The target was a DUF1963 domain-containing protein.

Target sequence: MTTLMIDAGPSAPDSVVTRRGGVPRAPAGTEWPCCASCEGPMQFLAQVVLNNNLDAGASEGKRGVLALFACQNDPGSCSDWEPTSGGNRALLFPLDGLEPLPCPEGAEGALLMLGEVRAVDLEQEAEDDYDLAREAWAARSERPESSVLGQLGGAPAWFQGDETPSCPSCAGTMPFVVQLEEGPDHSTAMNFGGAGCAYVFACEPCDRALLLWQC

Starting nanobody, numbered sequentially along the chain: EVQLVESGGGVVQPGGSLRLSCAASGFTVRNSPMHWVRQAPGKGPEWVSSILGRRGRTLYADSVKGRFTISRDNSKNTLYLQMNSLRPEDTALYYCARTEKAYVIGDTVYMVGLYSSQGTLVTVSS

Predicted complex (target, then binder):
């Protein structure tokens, strides 16, 4: 069983729903993440709503929202593909108390490279293999495979090797949460090396989330 | 144990074609970044082409775009380089290589954990 994330068309830019792009939501007082290398603000990629209705790495996992950021300020220099180098940030928040996250002082929205905002629908496929599930969905729906924006839960479909991280706080193997595709349109495309995927892991006891990508 | 065994080198006239093969064992080519690198006489190594990971994205150096094609046959665990419209400056020792990781940023392929073959000689001359 694979839970596919399907492009569902335009979305409101600031709602607390699973979406790509728009205005990130965060608890009051949260600072916009900045790259450890260039110190500039990171680009917001997506937010993913997690709840008990879905097996996002655990059947009784913490309900919350993942906010995902990656540095696109100086490609090649800012190591945004590494989970712990400071070139990307995955933040896990509780569902309640989320406000629009203000842009950093002096920053412009265009510098944050926010694309078109796309809603995401979740659909189940019986196939356990993510790539086969994408093919089966596309055939059944008569829509292109590129409409599949990722998967929620299950197992990562690694492009290269298994890079499941250990939690920096407790050293435990981190549960997989979500895999994201780059997306079909230039205005909504994420940059994971051209046709790559991001993989997000979370350690709920430690309130840690990590993102890495492969291509 | 990882092994790469290449073949298909030889002497060819300008404008000709050659197909290089690289049989892999000890790992699966489908799941590994694979590369062709060449070294011309008296020069340093030059990256030629890569095929990345599970979905097989291909990349080429500007000097070979449109003339060379990297491919693989996952059922034979074999990497290929089809070289067409060969020029004298393509004369080099050609290596197939595997990396533990590869990343693409802009036009640059970053390689980690490179392991390469002994090479096969391609000579393009009249």
């Amino acid at each position: 069983m694979t839970t596919l994330m399907i492009d569902a068309g335009p979305s409101a830019p600031d709602s607390v729903v699973t979406r790509r792009g728009g205005v990130p939501r965060a608890p009051a007082g949260t600072e916009w993440p900045c790259c450890a290398s260039c110190e500039g603000p990171m680009q917001f990629l997506a937010q993913v709503v997690l709840n008990n209705n879905l097996d996002a790495g655990a059947s009784e996992g913490k309900r919350g929202v993942l906010a995902l950021f990656a540095c696109q300020n100086d490609p090649g220099s800012c190591s945004d593909w590494e989970p712990t180098s400071g070139g990307n940030r995955a933040l896990l928040f509780p569902l309640d108390g989320l406000e629009p996250l203000p842009c950093p002082e002096g920053a412009e929205g265009a510098l944050l490279m926010l694309g078109e905002v796309r809603a995401v629908d979740l659909e189940q496929e019986a196939e356990d293999d993510y790539d086969l599930a994408r093919e089966a969905w596309a055939a059944r729906s008569e829509r292109p495979e590129s409409s599949v924006l990722g998967q929620l839960g299950g197992a990562p479909a690694w492009f290269q090797g298994d890079e499941t991280p250990s939690c920096p706080s407790c050293a435990g193997t981190m549960p997989f949460v979500v895999q994201l595709e780059e997306g079909p349109d230039h205005s909504t495309a994420m940059n994971f090396g051209g046709a790559g995927c991001a993989y997000v892991f979370a350690c709920e006891p430690c309130d840690r989330a990590l993102l890495l990508w492969q291509c | 144990e990882v092994q790469l065994v290449e073949s298909g080198g030889g002497v060819v006239q300008p404008g000709g074609s050659l197909r290089l093969s690289c049989a892999a064992s000890g790992f699966t080519v489908r799941n590994s970044p694979m590369h062709w690198v060449r070294q011309a006489p008296g020069k340093g190594p030059e990256w030629v082409s890569s095929i990345l990971g599970r979905r097989g994205r291909t990349l080429y150096a500007d000097s070979v775009k449109g003339r060379f094609t990297i491919s693989r046959d996952n059922s034979k665990n074999t990497l290929y380089l089809q070289m067409n419209s060969l020029r004298p400056e393509d004369t080099a020792l050609y290596y197939c290589a595997r990396t533990e990781k590869a990343y693409v940023i802009g036009d640059t392929v970053y390689m980690v954990g490179l392991y390469s073959s002994q090479g096969t000689l391609v000579t393009v001359s009249s």

Every structure and binding outcome here was predicted by computation, and none came from an assay.

The first variant changed A to Q at position 102 of the binder, where the alanine backbone had hydrogen-bonded to target Q160. Its predicted effect was to improve binding over the starting design, and it was carried forward. The glutamine lay against target G193 and hydrogen-bonded to its backbone. The binder also shifted, bringing its K101 to target W81 and Q160 while giving up other contacts, including a salt bridge from its R54 to target D129. Glycine leaves the main chain accessible, which probably suited a longer polar side chain.

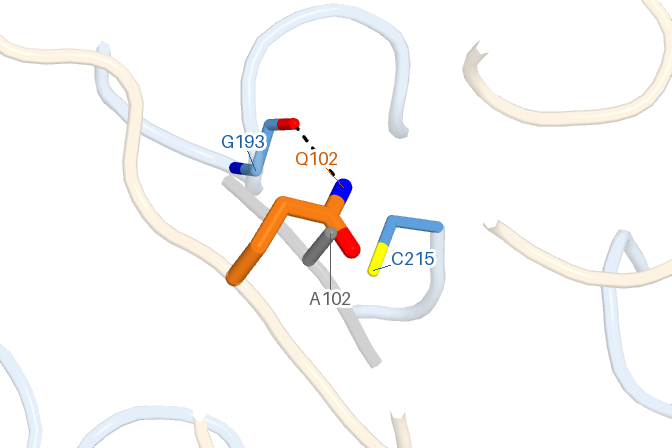
A to Q at position 102 near target G193 and C215, with the old binder laid onto the new pose, the old side chain gray, the new one orange and target residues blue. Throughout, dashed lines are the polar contacts of just the one model drawn; the text counts only contacts that most of the models share.

Next came N to V at position 31, where the asparagine only grazed target F159 and Q160. Following this substitution, the complex was predicted to be about as stable as with the best design so far, and the asparagine stayed. Valine merely brushed target F159, suggesting a peripheral position.

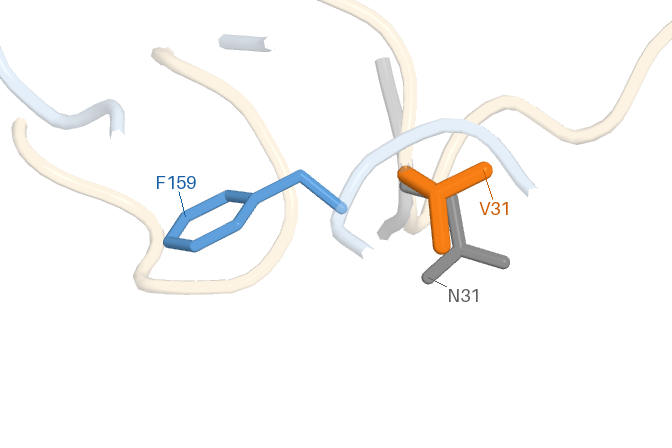
N to V at position 31, beside target F159.

Binder P33 rested against target C215. When P to Y at position 33 was introduced, predicted binding weakened sharply. The tyrosine kept that contact and added a hydrogen bond to the same residue's backbone, but binder Q102 no longer lay against target G193. The large ring may have been accommodated at the expense of the neighboring fit.

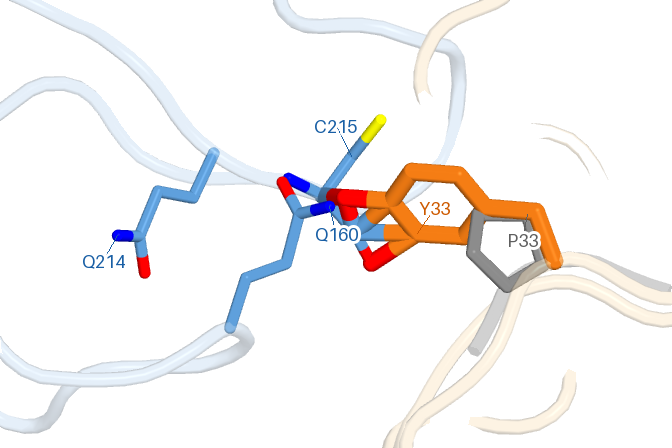
P to Y at position 33, with target Q160, Q214 and C215.

Y to V at position 103 replaced a tyrosine that nestled among target P75, G76, D80, W81, N191 and W213 and hydrogen-bonded to the aspartate. What this did to predicted binding was reduce it greatly. Valine reached only the two tryptophans, the pose moved, and binder K101 lost target W81 and Q160. A short aliphatic side chain apparently could not stand in for the ring and its hydroxyl.

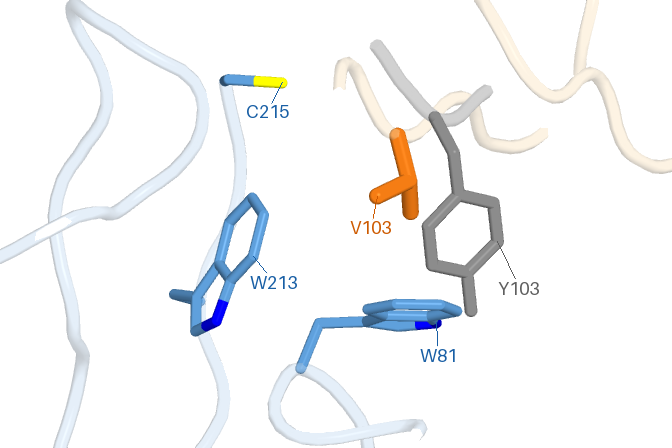
Y to V at position 103 near target W81, W213 and C215, with the old binder laid onto the new pose.

Y to I at position 103 exchanged the same tyrosine, with its broad packing and its bond to target D80, for a residue slightly longer than valine. Afterward, the modelled complex was far less stable than with the best design so far. The binder could not be placed reliably, so its contacts were unknown, but the result again suggested that hydrophobicity alone was insufficient here.

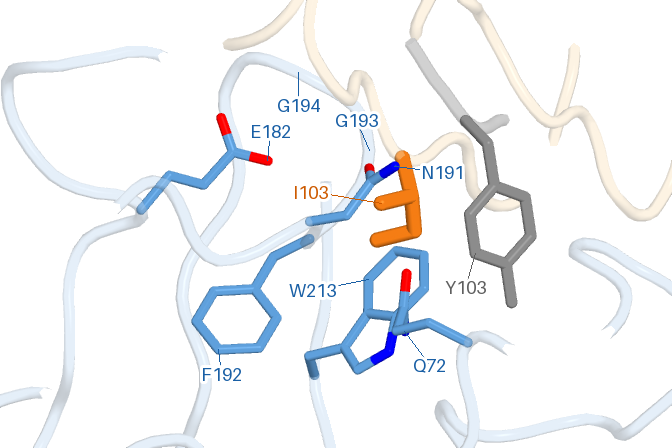
Y to I at position 103, laid onto the earlier design's pose, with target residues including N191, G193 and W213.

Another variant revisited the proline lying against target C215. With P to E at position 33, binding was predicted to weaken. Glutamate still touched that cysteine, so the contacts did not explain the loss. Since tyrosine had also done poorly, proline's compact shape or constrained backbone may have mattered.

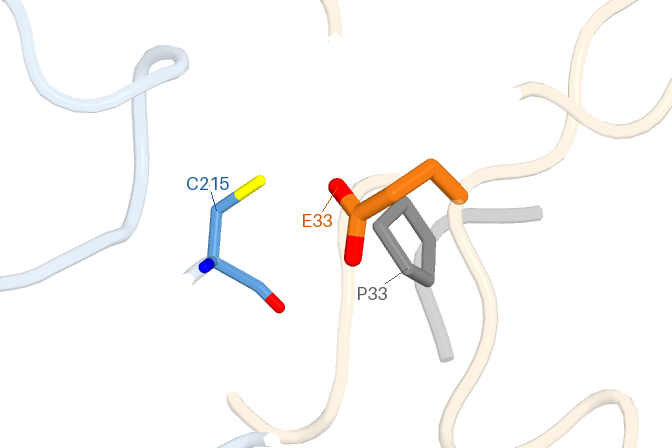
P to E at position 33, beside target C215.

N to F at position 31 put an aromatic ring where asparagine had skimmed target F159 and Q160. It did essentially nothing to computed binding and was not kept. Like valine, phenylalanine made only glancing contact with target F159, so this position probably lay too far out for added hydrophobic surface to help.

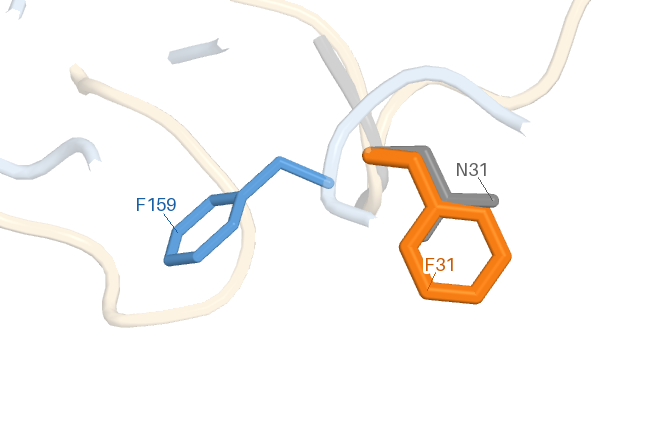
N to F at position 31, beside target F159.

K to D at position 101 reversed the charge of a residue that lay along target W81 and W213 and hydrogen-bonded to target Q160. Following the change, the complex was predicted to be much less stable. No trustworthy pose emerged, leaving the reason uncertain. Lysine's long hydrocarbon stem and positive tip generally suit tryptophan rings, and aspartate offers neither.

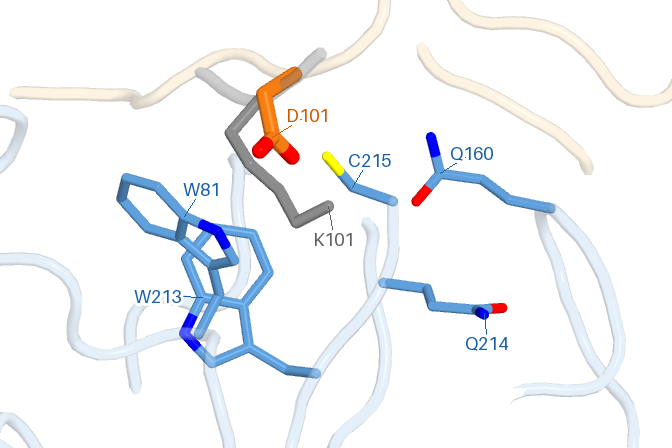
K to D at position 101, with target residues including W81, Q160 and W213.

Binder R54 donated a hydrogen bond to the backbone of target W158. When R to F at position 54 was introduced, predicted binding stayed about the same, and the arginine was retained. The phenylalanine leaned on target F159 instead, so aromatic packing may have roughly repaid the lost hydrogen bond.

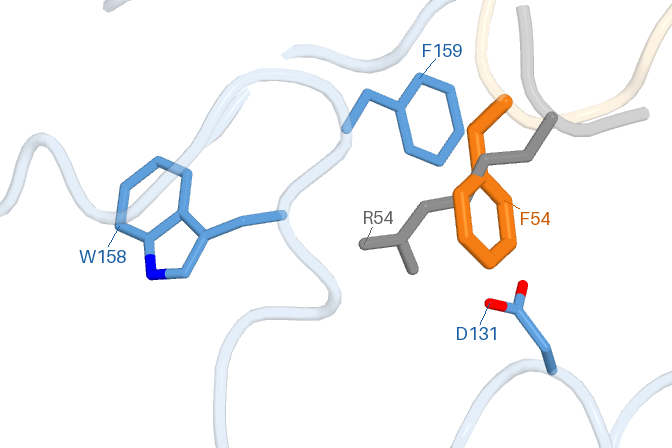
R to F at position 54, with target D131, W158 and F159.

R to Y at position 55 replaced an arginine that formed salt bridges with target D131 and E181 and lay against target F159 and the similarly charged R134. The effect was to reduce predicted binding. Tyrosine touched only target S146. Binder R54 picked up a salt bridge to target E181, but also came close to target R134, and this apparently did not make up for the lost charge pairs.

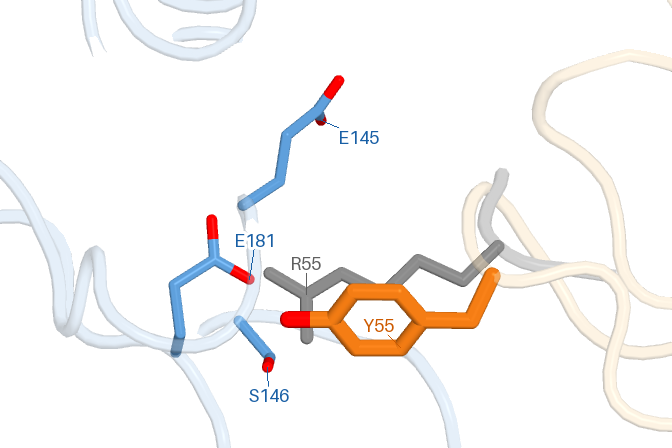
R to Y at position 55 near target E145, S146 and E181, with the old binder laid onto the new pose.

R to L at position 57 altered an arginine that hydrogen-bonded to the backbone of target G194. Following this substitution, the modelled complex was more stable, and L57 joined Q102 in the best design so far. Leucine settled against target A195, binder G53 gained a main-chain hydrogen bond with target C215, and binder V112 met target G76. A compact nonpolar residue probably matched the alanine's methyl group better than a flexible, charged one had.

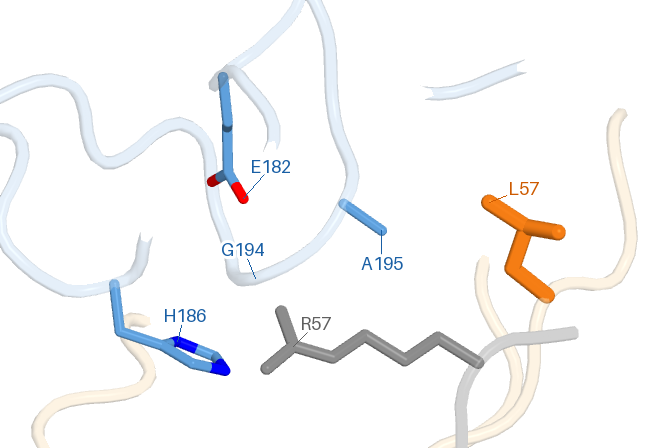
R to L at position 57, with target E182, H186, G194 and A195.

In that design, binder K101 still spanned target W81 and W213 and bonded to target Q160. With K to F at position 101, predicted binding weakened. The ring contacted both tryptophans as well as target G193 and C215, but could not supply lysine's hydrogen bond. The pose also shifted, separating binder P33 and G53 from target C215, and binder L57 from target A195. Those losses seemed to outweigh the new contacts.

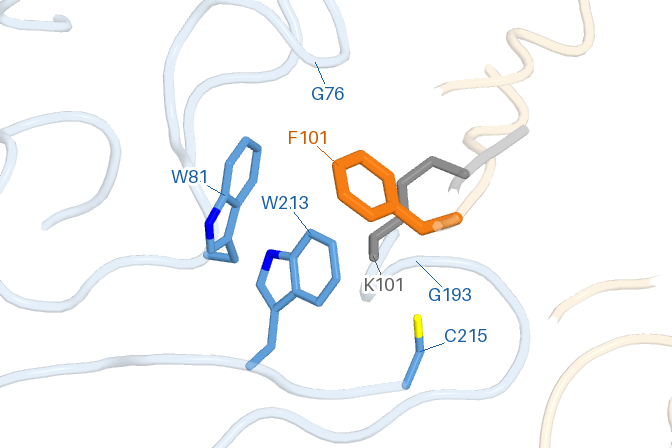
K to F at position 101 near target W81, G193, W213 and C215, with the old binder laid onto the new pose.

L to V at position 59 shortened a side chain that only just reached target G193 and G194. What it did to computed binding was lower it. Valine had no persistent contact with the target. So small a change in contacts hardly explained the result, although leucine may have helped support the nearby binder loop.

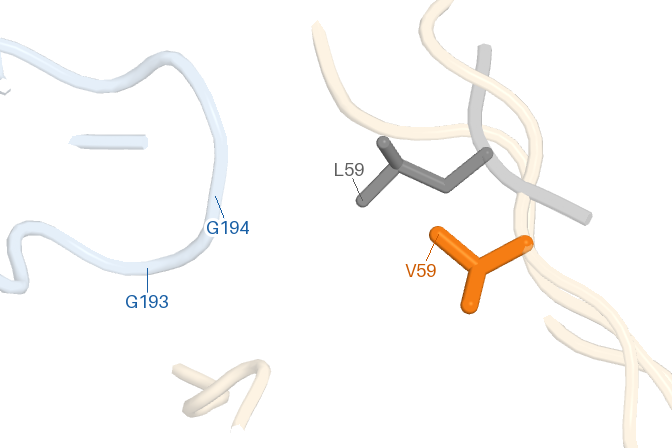
L to V at position 59, with target G193 and G194.

R to Y at position 55 was then tried in the design carrying L57, where the arginine still bridged to target D131 and E181 and rested on target F159. After the substitution, the complex was predicted to be far less stable. Tyrosine scarcely reached target R134, and the contacts gained along with binder L57 all disappeared. Binder R54 again paired with target E181, but the repeated loss suggested that it could not replace the salt bridges from position 55.

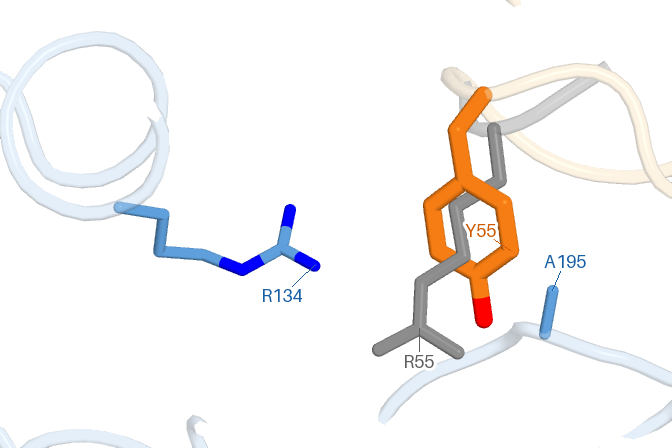
R to Y at position 55 near target R134 and A195, with the old binder laid onto the new pose.

Binder L52 sat against target A195 and C215. When L to Q at position 52 was introduced, predicted binding improved, and this became the best design so far. Glutamine traded that packing for a hydrogen bond to the backbone of target G194, while binder G53 and V112 let go of target C215 and G76, respectively. As at position 102, an amide probably suited the exposed main chain of this glycine-rich target loop.

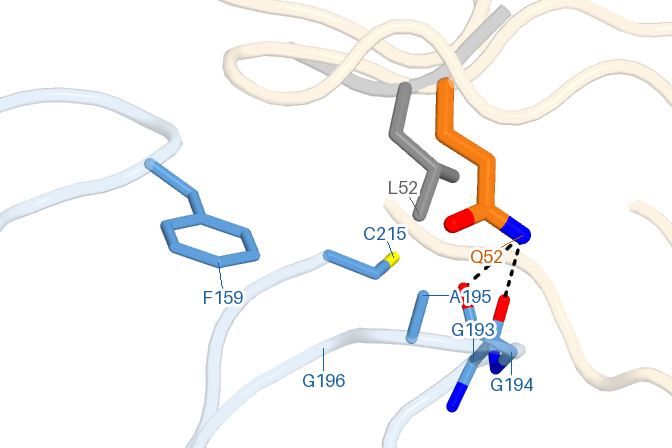
L to Q at position 52, with target residues including G194, A195 and C215.

T to I at position 58 changed a residue with no lasting target contact. Its effect on predicted binding was essentially nil, and the threonine stayed. Isoleucine did not engage the target either, and new contacts from binder Q52 to target C215 and binder V112 to target G76 apparently counted for little.

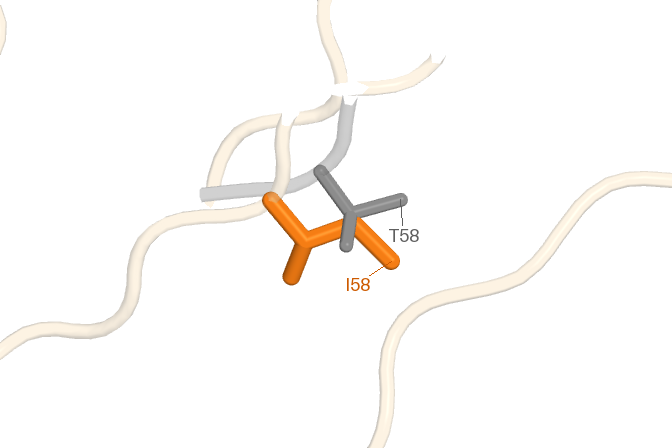
T to I at position 58, with no target residue near enough to draw.

The best design overall combined A to Q at position 102, R to L at position 57 and L to Q at position 52. It was predicted to bind far better than the starting nanobody, with moderate confidence in the modelled interface.

Final sequence: EVQLVESGGGVVQPGGSLRLSCAASGFTVRNSPMHWVRQAPGKGPEWVSSIQGRRGLTLYADSVKGRFTISRDNSKNTLYLQMNSLRPEDTALYYCARTEKQYVIGDTVYMVGLYSSQGTLVTVSS

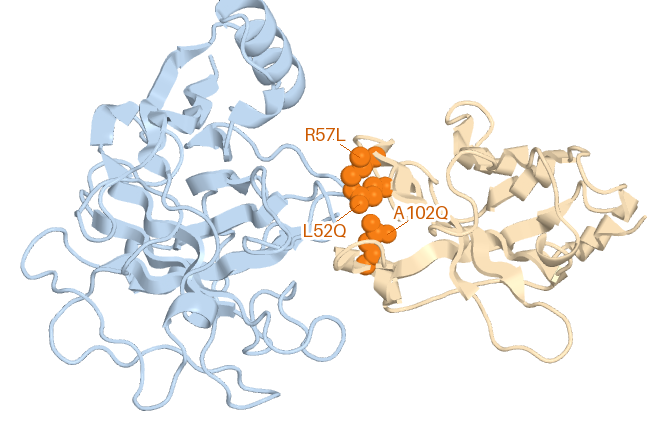
The whole final complex, with the target pale blue, the binder pale orange and the side chains that differ from the start as orange spheres.

Taken together, the predictions favored a binder anchored on target W81 and W213. Tyrosine at binder position 103 covered those rings and bonded to target D80, while lysine at 101 combined tryptophan packing with a bond to target Q160. Along the target loop from G193 to A195, they favored glutamines at binder positions 52 and 102 to hydrogen-bond with the backbone, and leucine at 57 against the alanine. They also favored arginine at binder position 55 to pair with target D131 and E181, proline at 33 beside target C215 and, for less clear reasons, leucine at 59.

Binder positions 31, 54 and 58 tolerated the substitutions tried but gained nothing from them. The changes to avoid, according to the predictions, were branched aliphatic residues at 103, an acidic or aromatic residue at 101 or 33, a shortening to valine at 59, and trading the positive charge at 55 for tyrosine.